The target was a bacterial DUF2750 domain-containing protein.

Target sequence: MTNRKKEINSILSLKIEEIYLLSIKRIAEYEEVWILDDDGILTYGDEEQIYFPIWPEKIFAELNAINEWEAAQPYSIPLEEFLLDFIPNLIENNYFLSVFPRENAENFIVHPKDFARDINEYIDEYFGESYELTYL

Starting minibinder sequence: SSSKPNSGVSKKAMFAQFENAEKNGKTVTADEDGIINIKSPDGKNDMRIKQKSPEQQKKAKEYLEEYKKEKAQ

All structures and changes in binding described here were predicted computationally, and none was confirmed by measurement.

Put simply, A21L was predicted to make the binder stick to the target more tightly. Ala21, in the binder's first helix, only grazed the target's Glu92 and Asn93, whereas leucine reached far enough to pack against Asn93. Nearby, binder Gln17 and Asn20 gained hydrogen bonds to the target backbone, although a few packing contacts were lost. The larger side chain probably filled a gap between the two helices, and this variant became the working design.

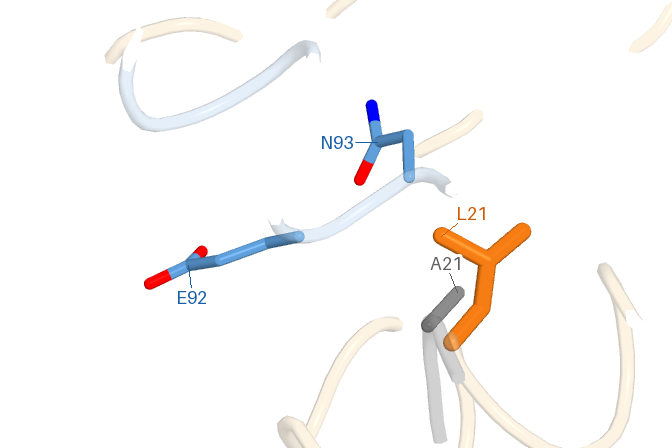
A21L beside target Glu92 and Asn93, with the old side chain in gray, the new one in orange and target residues in blue. These views use one predicted model apiece and draw its polar contacts as dashes; the text follows the consensus of the predictions, so the two can differ.

Under I49W, the computed affinity fell sharply. Ile49, on the binder's third strand, had rested against target Thr43 and Tyr95. The tryptophan variant could not be placed reliably on the target, so its contacts were unknown, but the indole may have been too bulky for a site that fitted isoleucine.

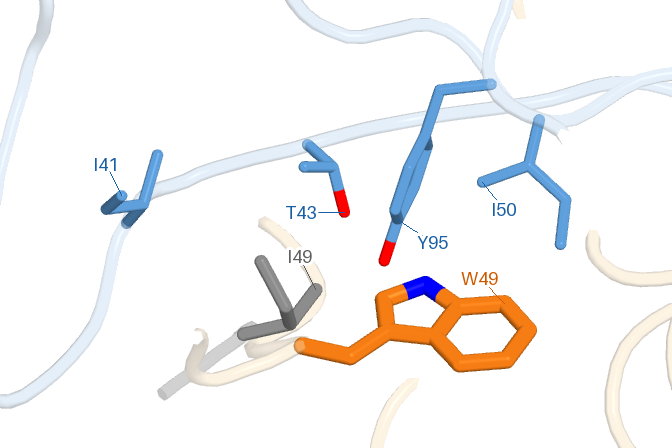
I49W laid onto the earlier design's pose, with target Ile41, Thr43, Ile50 and Tyr95.

K52I was a predicted loss for binding. In the loop after that strand, isoleucine kept the lysine's backbone hydrogen bonds to target Thr43 and Trp69 and its packing against Tyr44 and Trp69. The losses lay elsewhere, including the hydrogen bond from binder Gln51 to target Thr43, so the residue's own contacts did not explain the result.

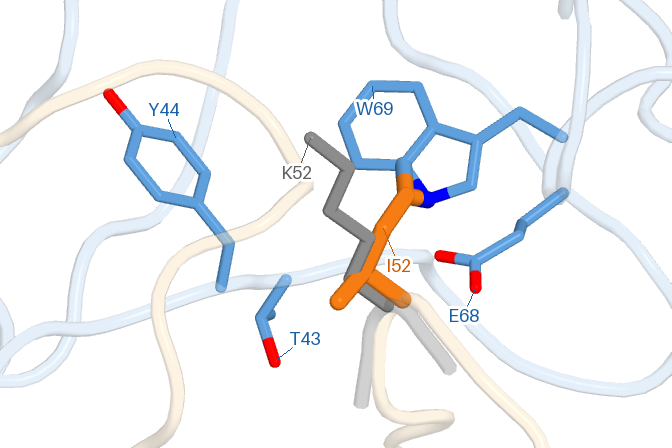
K52I with target Thr43, Tyr44, Glu68 and Trp69.

The D33R variant looked, in the model, like a worse binder than the working design. The binder's loop residue Asp33 sat near the like charge of target Asp39, so reversing it might have been expected to help. The arginine, however, only brushed Asp39 and formed no salt bridge, and the contacts left the decline unexplained.

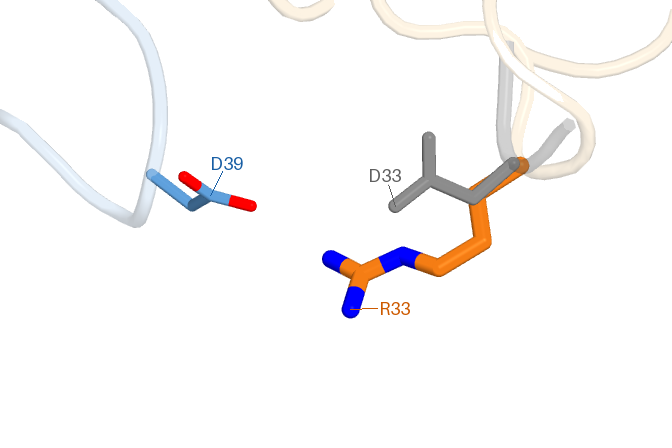
D33R beside target Asp39.

Applied to the working design, V9P favored binding in the prediction. Proline lay against target Gly45 and Ile50 just as valine had, so no new contact accounted for the gain. Its ring restricts the backbone and may have held this binder loop in a shape suited to the target. The mutation was carried forward alongside A21L.

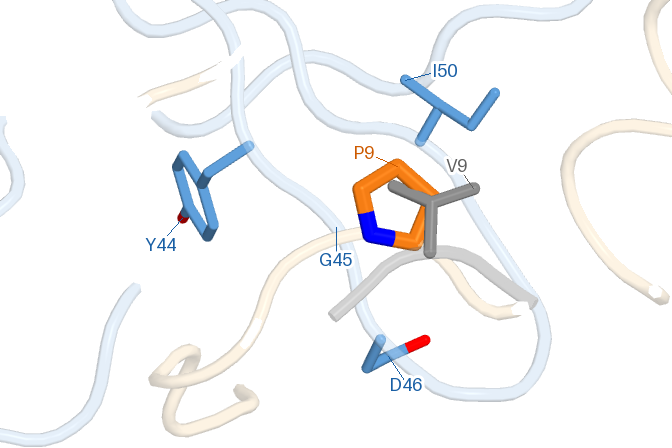
V9P with target Tyr44, Gly45, Asp46 and Ile50.

K52E was predicted to make the binder hold the target less tightly. Glutamate kept the backbone pairing with target Thr43, but lost the hydrogen bond to Trp69 and packed against Tyr44 in place of Glu68. Both replacements of Lys52 removed a positive charge near that acidic target residue, which suggested that the charge was useful even without a salt bridge.

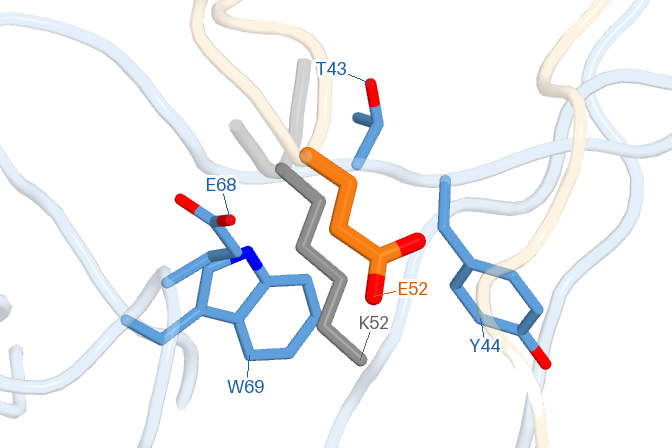
K52E with target Thr43, Tyr44, Glu68 and Trp69.

Under G8Q, the modelled affinity moved downward. Gly8, in the binder's opening loop, had scarcely met target Gly45 and Asp46. Glutamine made a main-chain hydrogen bond with Gly45, and binder Ser3 picked up contacts with target Tyr44, Tyr51 and Ile109. These additions did not explain a loss; perhaps the loop needed glycine's flexibility just ahead of Pro9.

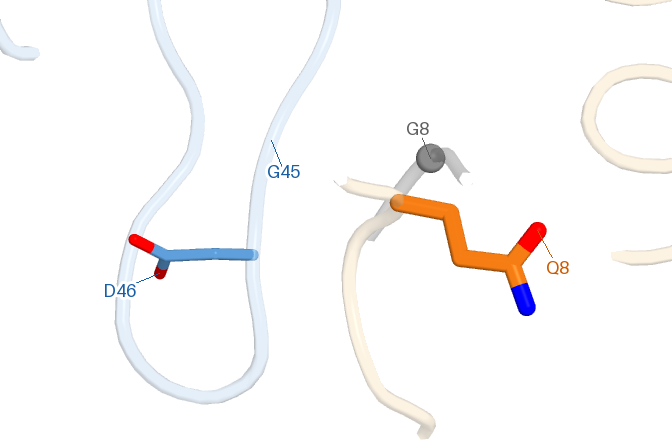
G8Q beside target Gly45 and Asp46.

M47L was a large loss for predicted binding. From the binder's third strand, Met47 had nestled against target Phe52, Asn89 and Leu90. Leucine made only glancing contact with Ile41, Phe86 and Asn93, and binder Asn45 came away from target Asn89. Although also hydrophobic, leucine is shorter and branched, and apparently could not match methionine's reach.

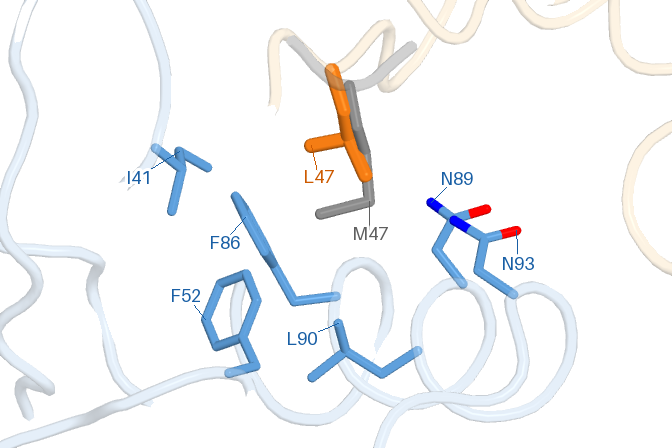
M47L among target Ile41, Phe52, Phe86, Asn89, Leu90 and Asn93.

The Q17F variant was modelled as a worse binder than the working design. Gln17, in the first helix, had packed against target Ile50 while hydrogen bonding to Tyr95 and the backbone of Asn93. Phenylalanine lay against Ile50 and Tyr95 but could make neither bond, and the aromatic packing seemingly did not repay their loss.

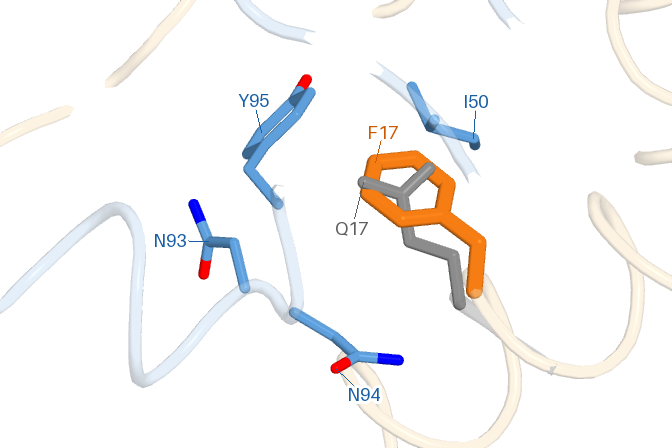
Q17F with target Ile50, Asn93, Asn94 and Tyr95.

Applied to the working design, A13R strongly disfavored computed binding. Ala13, also in the first helix, had fitted against target Glu48 and Gln49. Arginine hydrogen bonded to the Glu48 backbone, but the binder shifted, separating its Pro9 from target Ile50 and breaking the bonds from its Ser10 and Gln17 to target Asp46 and Tyr95. New contacts formed elsewhere, yet the original pose probably had no room for so long a side chain.

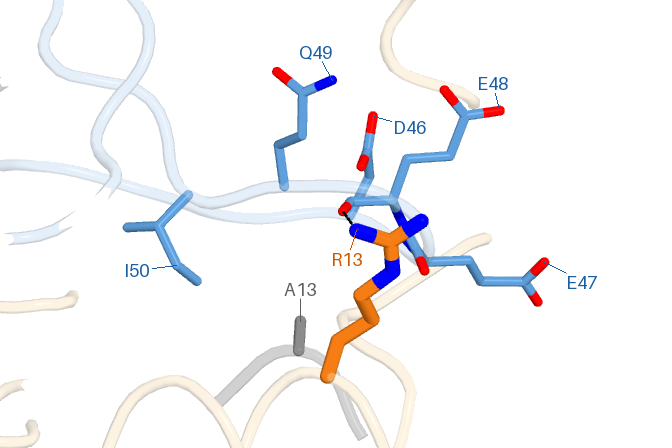
A13R beside the target stretch from Asp46 to Ile50.

Put simply, A13S loosened the binder's predicted grip. Serine still touched target Glu48 but no longer packed against Gln49. Since even this small polar replacement did worse, the position appeared to suit alanine's compact, nonpolar methyl group.

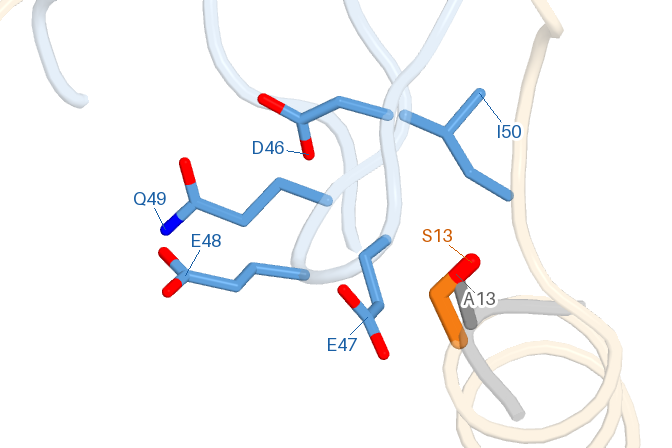
A13S beside the target stretch from Asp46 to Ile50.

Under L21N, the expected affinity dropped. Asparagine exchanged leucine's packing against target Asn93 for a hydrogen bond to it. Among other rearrangements, binder Lys26 and Ile38 lost their packing against target Glu92 and Asn93. A polar group must give up water to form such a bond, which may have made it worth less than leucine's nonpolar contact.

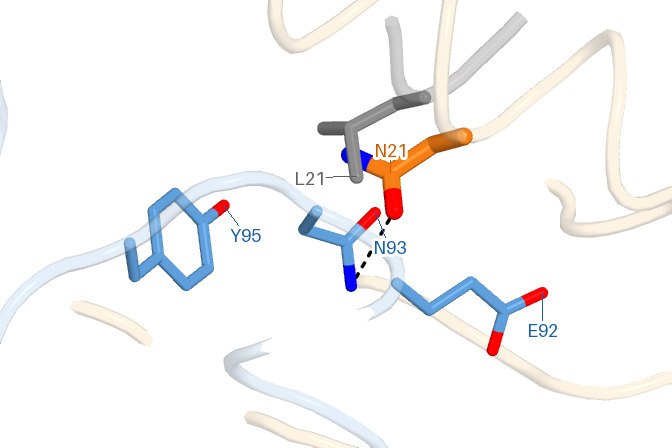
L21N with target Glu92, Asn93 and Tyr95.

M47V was a heavy loss for binding in the model. Valine gave up methionine's contacts with target Phe52, Asn89 and Leu90 and settled against Thr43 as the binder moved to a different pose. Binder Pro9 also left target Gly45 and Ile50. As with leucine, a shorter, branched side chain seemed unable to anchor the strand here.

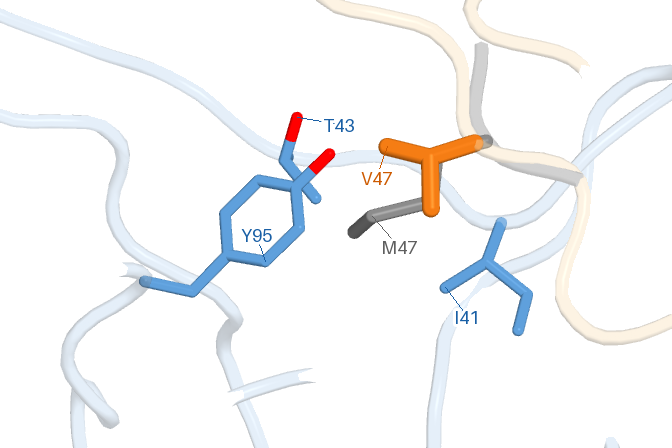
M47V with target Ile41, Thr43 and Tyr95, the old binder laid onto the new pose.

The L21Q variant looked like a weaker binder than the working design in the prediction. Glutamine kept the packing against target Asn93 and added a hydrogen bond to Tyr95, but binder Lys26 and Ile38 again lost their packing against target Glu92 and Asn93. That both amides had this effect suggested that leucine helped seat its neighbors on the target helix.

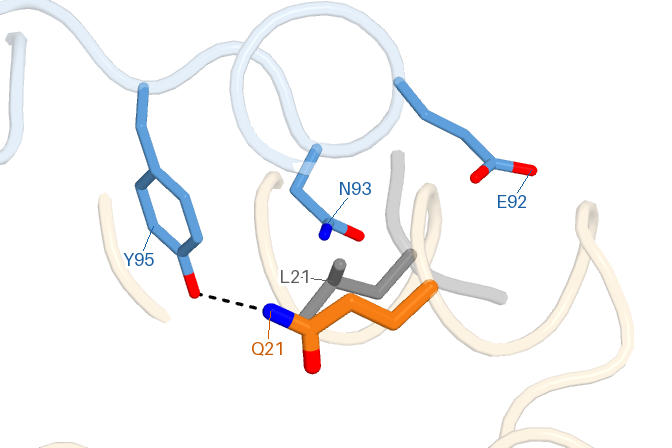
L21Q with target Glu92, Asn93 and Tyr95.

Introduced into the working design, R48H was computed to disfavor binding strongly. Arg48, on the third strand, had made both a salt bridge with target Asp39 and a hydrogen bond to its backbone. Histidine retained only the main-chain pairing with target Ile41. It is shorter and mostly uncharged at neutral pH, so losing the hold on Asp39 was the likely cause.

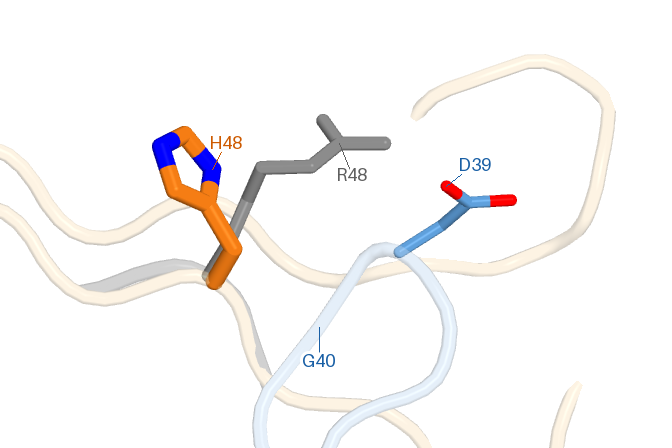
R48H beside target Asp39 and Gly40.

D46L was predicted to make the binder stick more tightly. The binder's own Asp46, on the third strand, had no consistent target contact, and leucine only skimmed target Asn89. The larger changes were in the first helix: binder Ala16 gained a backbone hydrogen bond to target Asn94, while Ala13 left target Glu48. Binder Gln17 traded its bonds to target Tyr95 and the Asn93 backbone for packing and a new hydrogen bond with Asn93. The benefit may have been indirect, since leucine suits a strand better than aspartate and removes a negative charge near an acidic surface. The mutation joined the working design.

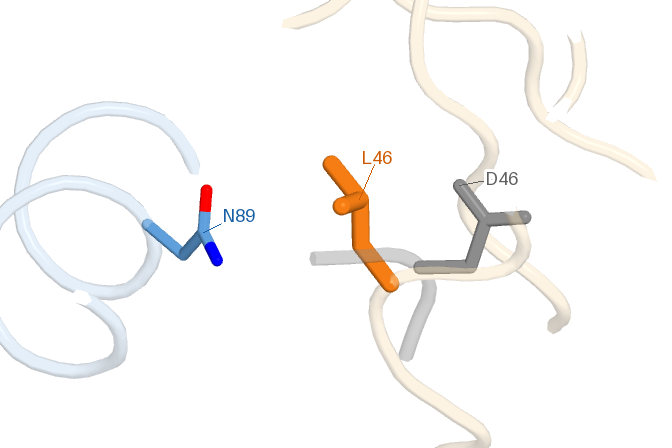
Binder mutation D46L beside target Asn89.

Under I49Q, the predicted affinity fell steeply. Glutamine lost isoleucine's contacts with target Thr43 and Tyr95 and lay against Ile50 instead. The binder shifted, and its Ala16 and Gln17 lost their hydrogen bonds to target Asn94 and Asn93. Taken with the tryptophan result, this suggested a need for a side chain that was both nonpolar and moderate in size.

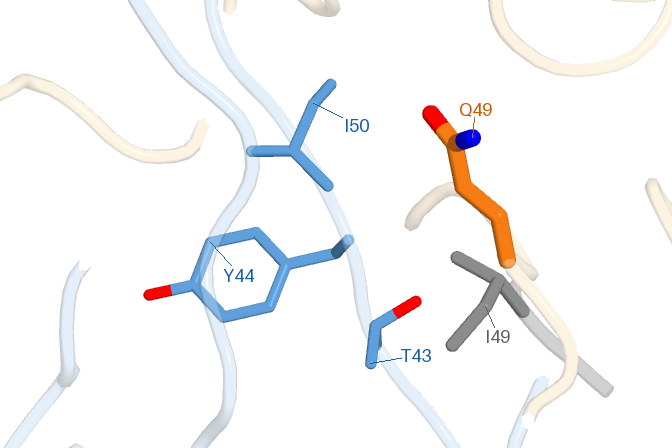
I49Q with target Thr43, Tyr44 and Ile50, the old binder laid onto the new pose.

The best design overall carried A21L, V9P and D46L. It was predicted to bind far better than the starting design, and its interface was modelled with confidence.

Final sequence: SSSKPNSGPSKKAMFAQFENLEKNGKTVTADEDGIINIKSPDGKNLMRIKQKSPEQQKKAKEYLEEYKKEKAQ

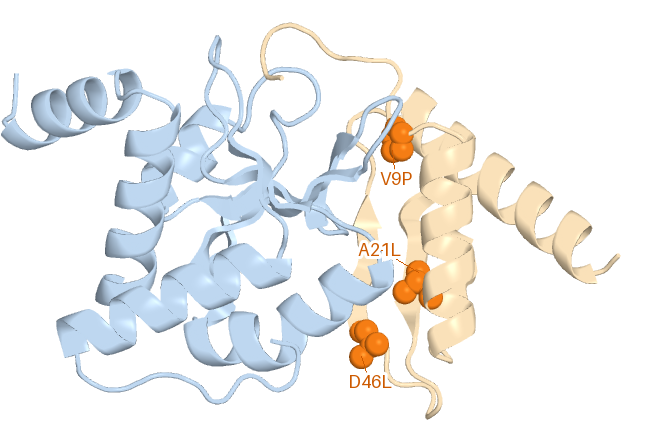
The final complex, with the target in pale blue, the binder in pale orange and the side chains changed by A21L, V9P and D46L as orange spheres.

The predictions favored a binder that paired with the target strand at Ile41 and Thr43, through the backbones of its own Arg48, Lys50 and Lys52. Along that segment they favored a long, flexible methionine at 47 to reach target Phe52 and Leu90, an arginine at 48 for target Asp39, and a medium-sized hydrophobic isoleucine at 49 against target Thr43 and Tyr95. Lysine was preferred at 52, near target Glu68, while binder Lys50 formed a salt bridge with target Asp38 but was never varied.

Elsewhere on the binder, the models favored leucine at 21 against target Glu92 and Asn93, a hydrogen-bonding glutamine at 17, a small alanine at 13, glycine and proline at 8 and 9, and leucine over aspartate at 46. They argued against polar amides at 21 and an aromatic ring at 17. Most strongly, they argued against shortening Met47, giving up the charge and reach of Arg48, putting a bulky or polar residue at 49, or crowding position 13 with a long side chain.